Student: The target is a DUF2190 family protein from Dethiosulfovibrio, and the sequence may be one domain of it: MRTYVEIGGRMDYTPTEDVSVDDVVVLGGRIGVATTDIPAGKMGVLAVVGVFRLPAVTGTAFAPGEALYWDASAGSLTRDGTGNKPLAGYAWTPKVASANFGEVKID
The starting design is an antibody Fv, heavy chain then light chain: VH: EVQLVESGGGLVQPGGSLRLSCAASGFLIAGFGIHWVRQAPGKGLEWVAVVRPLRDTTNYADSVKGRFTISADTSKNTAYLQMNSLRAEDTAVYYCSRRLGQESQALGYWGQGTLVTVSS VL: DIQMTQSPSSLSASVGDRVTITCRASQDIGNRLAWYQQKPGKAPKLLIYSATTLQSGVPSRFSGSRSGTDFTLTISSLQPEDFATYYCQQTDISTLRATFGQGTKVEIK

Modelled complex:
Amino acid sequence: MRTYVEIGGRMDYTPTEDVSVDDVVVLGGRIGVATTDIPAGKMGVLAVVGVFRLPAVTGTAFAPGEALYWDASAGSLTRDGTGNKPLAGYAWTPKVASANFGEVKID
Amino acid sequence: EVQLVESGGGLVQPGGSLRLSCAASGFLIAGFGIHWVRQAPGKGLEWVAVVRPLRDTTNYADSVKGRFTISADTSKNTAYLQMNSLRAEDTAVYYCSRRLGQESQALGYWGQGTLVTVSS
Amino acid sequence: DIQMTQSPSSLSASVGDRVTITCRASQDIGNRLAWYQQKPGKAPKLLIYSATTLQSGVPSRFSGSRSGTDFTLTISSLQPEDFATYYCQQTDISTLRATFGQGTKVEIK
Repeated sequence: MRTYVEIGGRMDYTPTEDVSVDDVVVLGGRIGVATTDIPAGKMGVLAVVGVFRLPAVTGTAFAPGEALYWDASAGSLTRDGTGNKPLAGYAWTPKVASANFGEVKID
Repeated sequence: EVQLVESGGGLVQPGGSLRLSCAASGFLIAGFGIHWVRQAPGKGLEWVAVVRPLRDTTNYADSVKGRFTISADTSKNTAYLQMNSLRAEDTAVYYCSRRLGQESQALGYWGQGTLVTVSS
Repeated sequence: DIQMTQSPSSLSASVGDRVTITCRASQDIGNRLAWYQQKPGKAPKLLIYSATTLQSGVPSRFSGSRSGTDFTLTISSLQPEDFATYYCQQTDISTLRATFGQGTKVEIK
């Protein structure tokens, strides 16, 4: 296979600012999750595939398979992709409107 | 807009207890974590504690460890500082604060503070 | 334990003066240093993070620099509204523990 490189579940990442473990990191139009603390200027690893439980807006339900976006200013998942929010992934399990966490499949 | 509002300060006798609240709006505390920083009258800033609700982790300054407990109720978007066995040197304005964001661990957002006075 | 030694403890300066405040870390902390301004009766305000990066909305007369474990806040032309106390602060990224310097009170002559 001449086009295959790797499985693509993890990404090397060198931040300009310190990143804490489990931080959501915006990568242009998508997200990753830090697997360790990553000091500024040091190479670390982001998870870019998998199911993650992240903070989510209240007042909005998620149904499995719905597109979810990351609102970096609110620190939450949302169905509202306006304002150039990166795609986080797709809802993995249902979220009732009153819940403040959701499960997203990142890929 | 990001806002942090402290409450629960007041006058308390030595050996007493008090619980401070930090109500957050404009963001989810689960996504950022919350710090407490205090300032005794006429003195400098002293970091007190941090909670990261997503990881359910806490840390404390040595001066308060064993006496203070930081916690978060993510359903109310509120952090708490339970202060027990209070001493005169705990007299201070208590600020809650949140890091700037992905940009830095520096404390970019602050409440206006709540005064705790420990005296007979 | 990381200690932050801030100097001077106070200074007096005139409007228009160049003001320099220093912090020394007891060990290598990389760029993990922030500068705060605090006016009486107010919460601290973040000026600079990551040693040199100016926070949004902060006037360009403020700047930060680093040489090894020595960090400097510079006000290029002091203004009347810059009367305040300034603090440096480091944060440990693994524990999120923080340490503030003792503060520098800047008084306008």
How does it sit on the target?

Tutor: Number each chain sequentially from its first residue. The heavy chain does most of the work. In CDR-H1, Phe27, Leu28, Ala30 and Phe32 cover a mostly nonpolar patch including target Pro55, Ala74 and Phe101. Heavy-chain Arg52 and Arg99 form salt bridges with target Asp23, and Arg55 forms one with target Asp22. On the light chain, Arg32 and Ile93 pack against target Asp18, while Ser50 hydrogen-bonds to target Glu17. Every structure and binding effect we discuss is a model's prediction, not a laboratory result.

Student: Take light-chain Ser50Phe first, in CDR-L2. How does that variant do?

Tutor: It is predicted to be strongly deleterious, so the starting design remains the parent. Ser50 hydrogen-bonds to target Glu17. With Phe50 the model finds no placement it trusts, so new contacts can't be read. A likely factor is that Phe is bulky and nonpolar, with no side-chain group to hydrogen-bond to an acid.

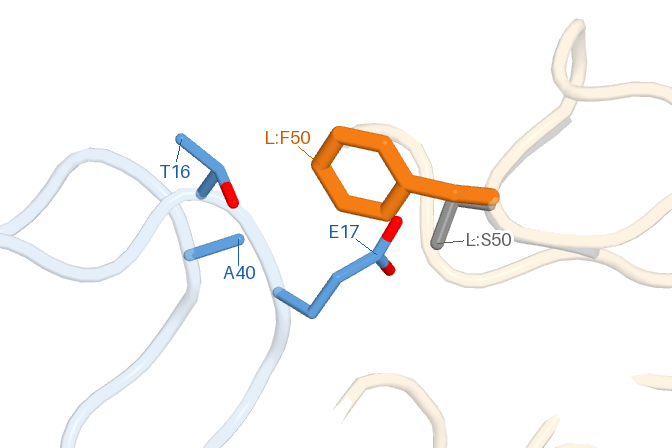
Light-chain Ser50Phe near target Thr16, Glu17 and Ala40, with the old side chain gray, the new one orange and the target's residues blue. The close-ups each come from a single predicted structure, whose polar contacts are dashed; some don't hold up in repeat predictions, and the text doesn't count them.

Student: Next, two CDR-H1 changes together: heavy-chain Gly26Met + Ala30Val.

Tutor: The pair is predicted to bind more weakly, and the parent stays. Gly26 only just reaches target Ser73 and Ala74, whereas Ala30 packs on target Pro55 and Phe101. Neither new side chain gets a reliable placement. Both changes add bulk close to the target, which may be hard to fit, but the two effects can't be separated.

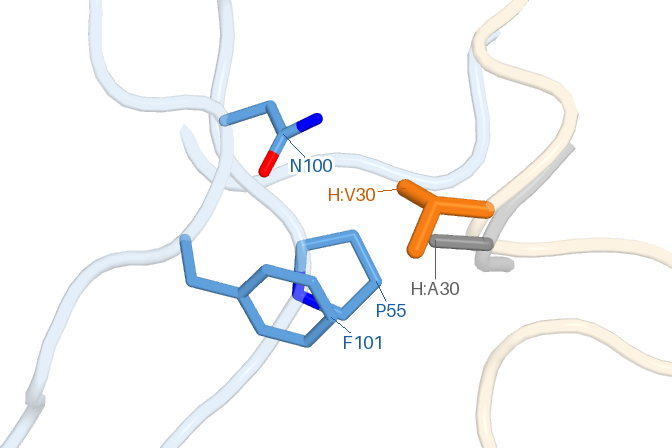
Heavy-chain Ala30Val near target Pro55, Asn100 and Phe101.

Student: What about a change on each chain, heavy-chain Leu28Gln + light-chain Ile93Phe?

Tutor: This variant is predicted to be beneficial and becomes the parent. In CDR-H1, Leu28 packs on target Pro55, Ala56 and Ser76. Gln28 still packs on Pro55, and its side chain adds a hydrogen bond to the backbone of Ala56; the backbone-to-backbone hydrogen bond with Ala74 persists. In CDR-L3, Ile93 touches target Asp18, Asp37 and Pro39, and Phe93 extends that to Val19, Ser20 and Ile38. One hydrogen bond from heavy-chain Thr74 to target Asn100 disappears. A polar group at 28 and a larger surface at 93 could both help, but the pair doesn't say which matters more.

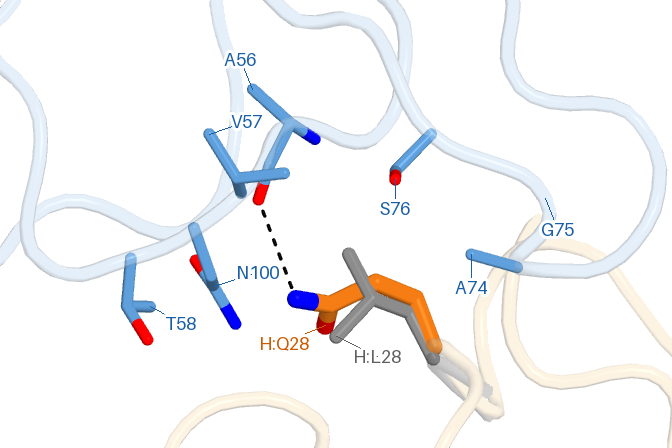
Heavy-chain Leu28Gln near target Ala56, Val57, Thr58, Ala74, Gly75, Ser76 and Asn100.

Student: From that parent, consider heavy-chain Arg55Tyr + light-chain Phe93Ser.

Tutor: The predicted effect is strongly negative, and the parent is unchanged. Arg55, in CDR-H2, packs on target Val21 and Asp22 and forms a salt bridge with Asp22. Tyr carries no positive charge to replace that. Ser93 is also much smaller than Phe93. The modelled pose is too uncertain to show what remains, and the pair leaves the blame shared.

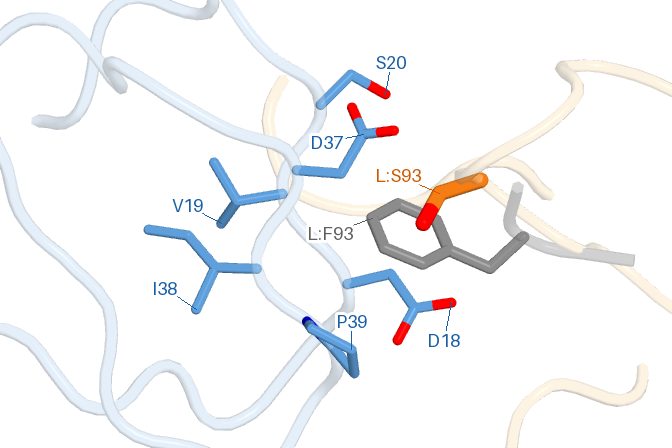
Light-chain Phe93Ser near target Asp18, Val19, Ser20, Asp37, Ile38 and Pro39.

Student: And heavy-chain Phe32Leu, on its own in CDR-H1?

Tutor: That single change scores far below the parent, which carries on. Phe32 packs on target Gly75 in the parent, but Leu32 has no dependable modelled position. Leu is still nonpolar, so the loss may reflect its smaller, non-aromatic side chain.

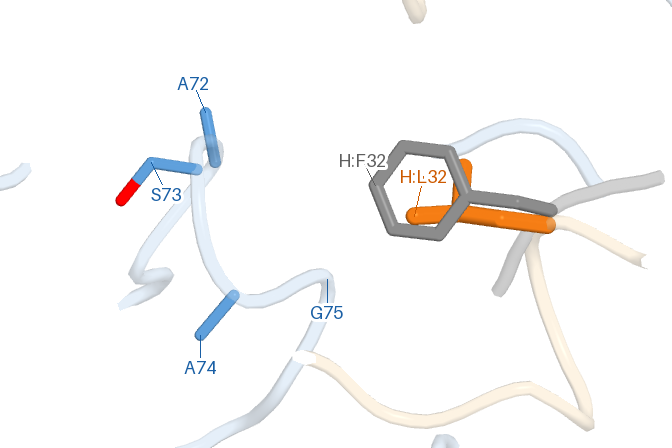
Heavy-chain Phe32Leu near target Ala72, Ser73, Ala74 and Gly75.

Student: Now heavy-chain Ala30Ser + Arg99Tyr, spanning CDR-H1 and CDR-H3.

Tutor: It is predicted to bind much more weakly, leaving the parent in place. Ala30 packs on target Pro55 and Phe101, and Arg99 forms a salt bridge with target Asp23. Tyr99 can't supply the positive charge, a plausible part of the loss. Ser30 is nearly as small as Ala but polar, and its share is unknown. Neither replacement is placed with confidence.

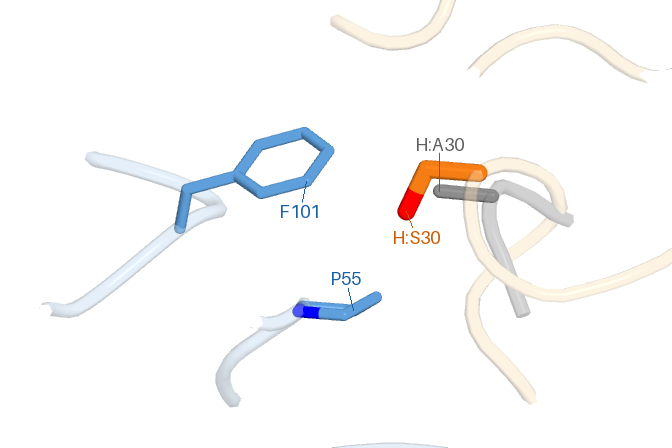
Heavy-chain Ala30Ser near target Pro55 and Phe101, with the variant laid onto the earlier design's pose.

Student: Suppose light-chain Phe93Ser is made alone, with heavy-chain Arg55 kept?

Tutor: The single change is predicted to be deleterious, though less severely than when it came with Arg55Tyr. The parent holds. Phe93 touches six target residues, from Asp18 to Ser20 and from Asp37 to Pro39; Ser93 keeps only Asp18. Some heavy-chain contacts appear, including Arg52 packing on target Ser20 and Gln105 hydrogen-bonding to the backbone of Asp18, yet they don't make up the difference. The small Ser side chain probably leaves too little contact surface.

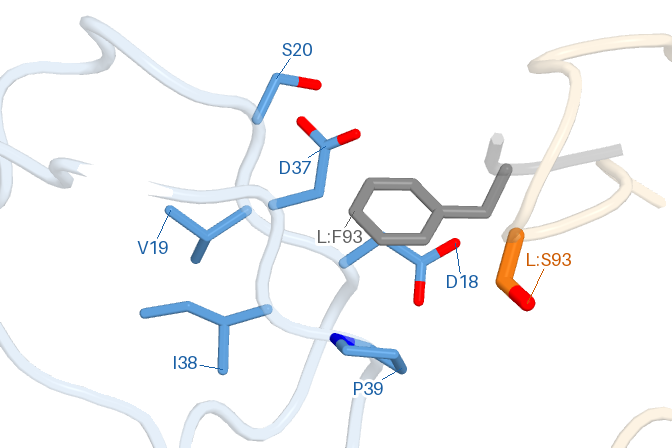
Light-chain Phe93Ser, as a single change, near target Asp18, Val19, Ser20, Asp37, Ile38 and Pro39.

Student: How about heavy-chain Arg55Lys + light-chain Phe93Trp?

Tutor: This one is predicted to be strongly deleterious, so the parent is retained. Lys55 keeps the positive charge that Arg55 uses with target Asp22, and Trp93 keeps an aromatic ring. Similar chemistry is evidently not enough for the pair. Trp's extra size is one possible problem, but the model gives neither residue a firm position, so the cause stays open.

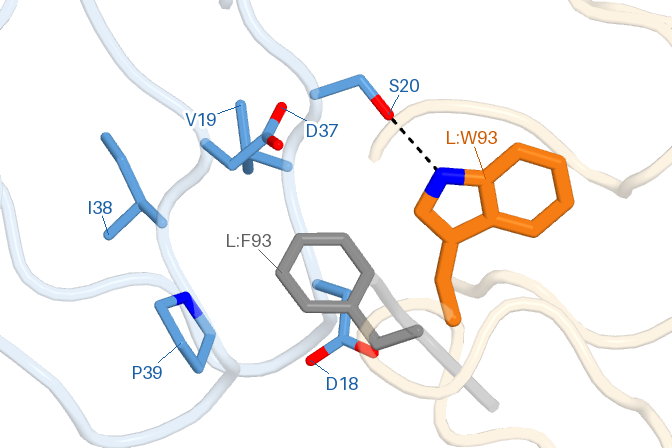
Light-chain Phe93Trp near target Asp18, Val19, Ser20, Asp37, Ile38 and Pro39.

Student: Back to CDR-H1, with heavy-chain Phe27Thr alone.

Tutor: The change is predicted to bind more tightly, and this variant is the new parent. Phe27 packs on target Ala74. Thr27 still packs there and also hydrogen-bonds to the Ala74 backbone through its side chain. That added polar contact, which Phe can't make, is a reasonable explanation.

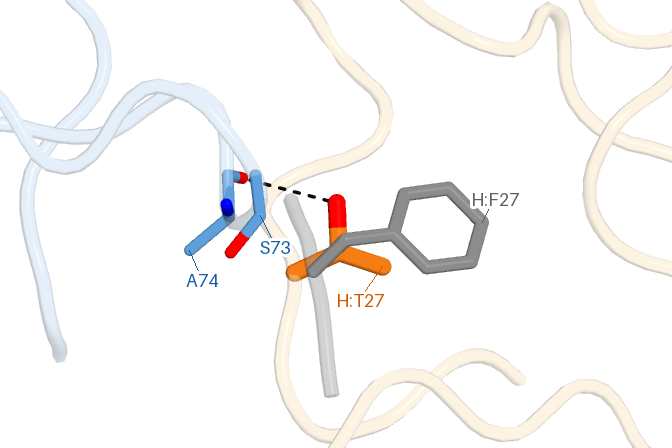
Heavy-chain Phe27Thr near target Ser73 and Ala74.

Student: Light-chain Leu96Gly is in CDR-L3. What does it do?

Tutor: It scores below the parent, which stays. Residue 96 has no steady target contact before or after, so any effect must be indirect. Elsewhere, heavy-chain Phe32 loses target Ala74, Arg52 loses its hydrogen bond to the Val21 backbone, and Arg55 trades its salt bridge with Asp22 for one with Asp37. Removing a nonpolar side chain may disturb the antibody itself, but the contacts don't prove it.

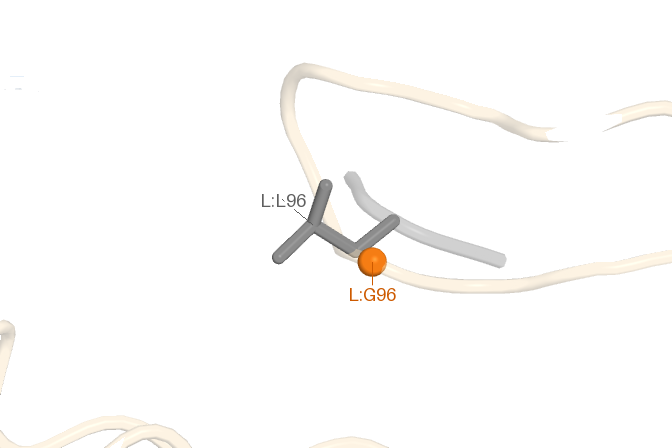
Light-chain Leu96Gly, with no target residue close enough to be drawn.

Student: Then heavy-chain Ala30Leu + Arg52Ala, in CDR-H1 and CDR-H2?

Tutor: The predicted effect is negative and large, so there is no new parent. Leu30 keeps target Pro55 but loses Phe101. Ala52 has no steady target contact, whereas Arg52 hydrogen-bonds to the Val21 backbone. Arg55 also loses its salt bridge with Asp22, and Gln28 its backbone hydrogen bond with Ala74. Ala52 has no polar group to replace Arg's, which probably contributes, though the pair hides each change's share.

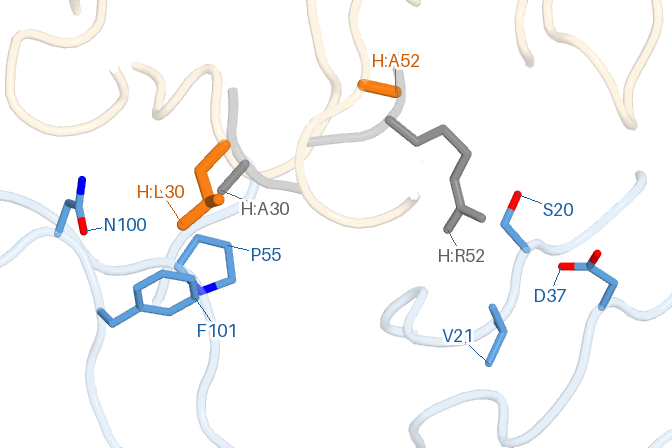
Heavy-chain Ala30Leu + Arg52Ala near target Ser20, Val21, Asp37, Pro55, Asn100 and Phe101.

Student: With Thr27 now in the parent, what about heavy-chain Thr27Val?

Tutor: It is predicted to be strongly deleterious, and Thr27 stays. Val is close to Thr in size but its side chain can't hydrogen-bond to the Ala74 backbone. That points to polarity at this position, although the variant's pose is too unsure to confirm the detail.

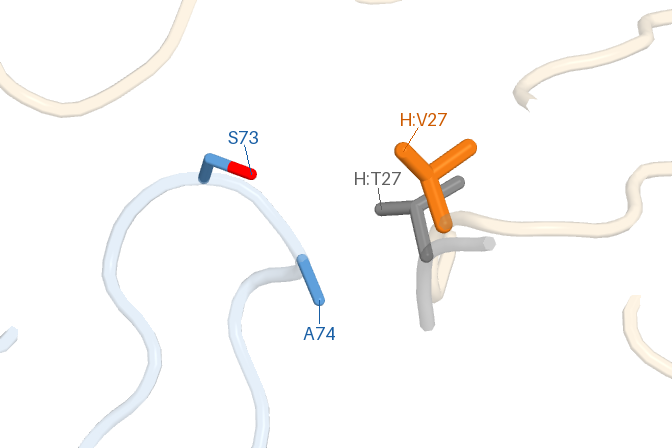
Heavy-chain Thr27Val near target Ser73 and Ala74.

Student: Next is heavy-chain Gln28Arg + light-chain Arg32Tyr.

Tutor: This variant falls far below the parent in the predictions and isn't carried forward. Gln28 packs on target Pro55, Ala56 and Ser76 and hydrogen-bonds to the Ala56 backbone. Light-chain Arg32, in CDR-L1, forms a salt bridge with target Asp18, which an uncharged Tyr can't maintain. That may account for some of the loss; Arg28's part is unresolved, as neither new residue is placed reliably.

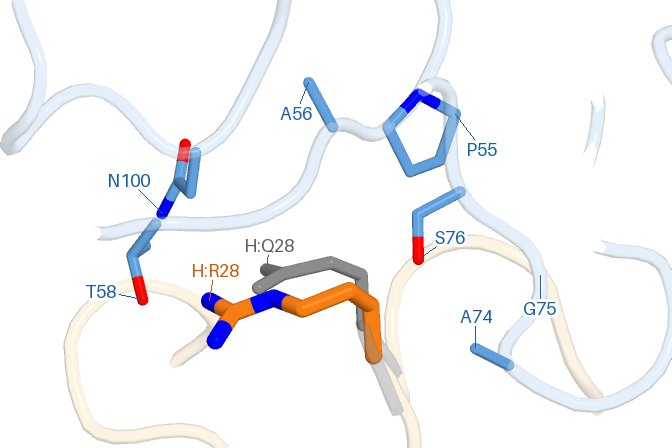
Heavy-chain Gln28Arg near target Pro55, Ala56, Thr58, Ala74, Gly75, Ser76 and Asn100.

Student: What of heavy-chain Gly33Ala + light-chain Thr91Gln, in CDR-H1 and CDR-L3?

Tutor: Together they are predicted to be beneficial, giving a new parent. None of the residues involved, old or new, has a steady target contact. The contacts therefore don't explain the gain, nor can it be assigned to either change.

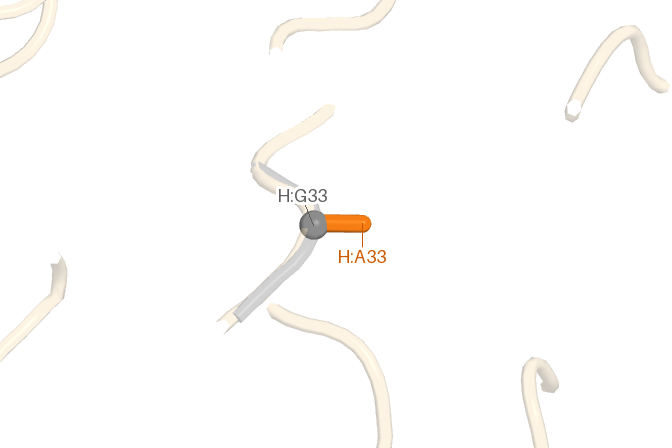
Heavy-chain Gly33Ala, with no target residue close enough to be drawn.

Student: Finally, heavy-chain Leu54Met + Arg99Thr, in CDR-H2 and CDR-H3?

Tutor: The pair is predicted to be deleterious, and the parent stands. Leu54 packs on target Phe101, while Met54 packs on Pro55 instead. Thr99 has no charge with which to keep Arg99's salt bridge to Asp23, a likely contributor. Arg55 also switches from Asp22 to Asp37, and Arg52 loses the Val21 backbone. The separate effects remain unknown.

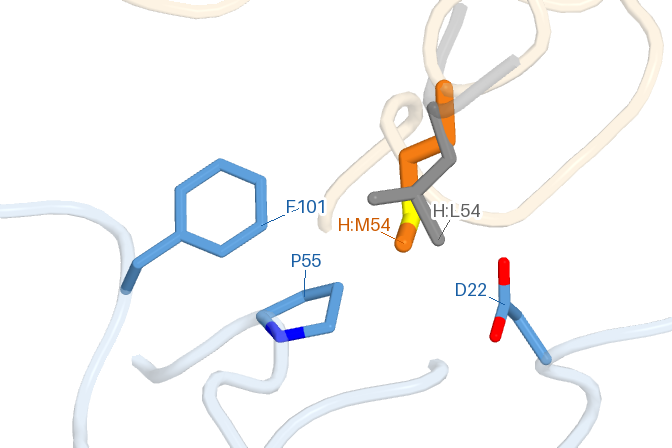
Heavy-chain Leu54Met near target Asp22, Pro55 and Phe101.

Student: So which design ends up best overall?

Tutor: The parent from the Gly33Ala + Thr91Gln variant. It combines heavy-chain Phe27Thr, Leu28Gln and Gly33Ala with light-chain Thr91Gln and Ile93Phe, and is predicted to bind far more tightly than the start. Heavy chain, then light chain: VH: EVQLVESGGGLVQPGGSLRLSCAASGTQIAGFAIHWVRQAPGKGLEWVAVVRPLRDTTNYADSVKGRFTISADTSKNTAYLQMNSLRAEDTAVYYCSRRLGQESQALGYWGQGTLVTVSS VL: DIQMTQSPSSLSASVGDRVTITCRASQDIGNRLAWYQQKPGKAPKLLIYSATTLQSGVPSRFSGSRSGTDFTLTISSLQPEDFATYYCQQQDFSTLRATFGQGTKVEIK

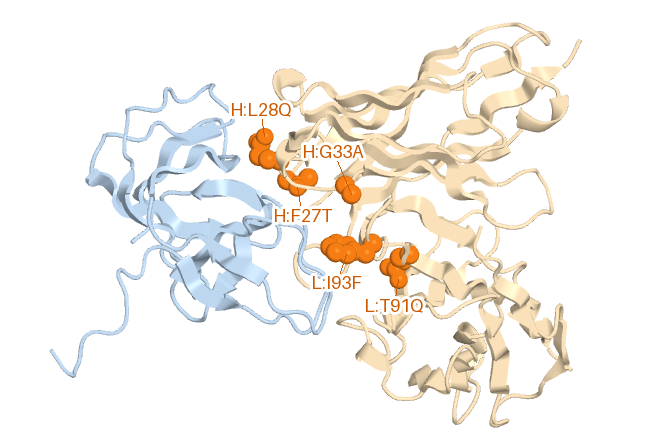
The whole final complex, with the target pale blue, the binder pale orange and the side chains that differ from the start shown as orange spheres.

Student: What does this target want from a binder?

Tutor: The predictions favor small or medium polar side chains at the CDR-H1 edge: Thr at heavy-chain 27, ahead of both Phe and Val, and Gln at 28, though Gln28 arrived with another change. Keep Phe32, since Leu alone does badly. Keep Ala30 too: Val, Ser and Leu all appear in losing pairs, so that evidence is suggestive only.

Facing the target's acidic residues, positive charge looks valuable at heavy-chain 52, 55 and 99 and light-chain 32. Every replacement there came in a losing pair, and Lys55 suggests that charge alone may not suffice at 55.

On the light chain, Phe93 offers broad contact and Ser93 clearly gives too little; Trp93 is untested alone. Avoid a bulky nonpolar residue at Ser50, beside target Glu17. Leave Leu96 in place as well, because even a residue without target contact can matter to the predicted binding.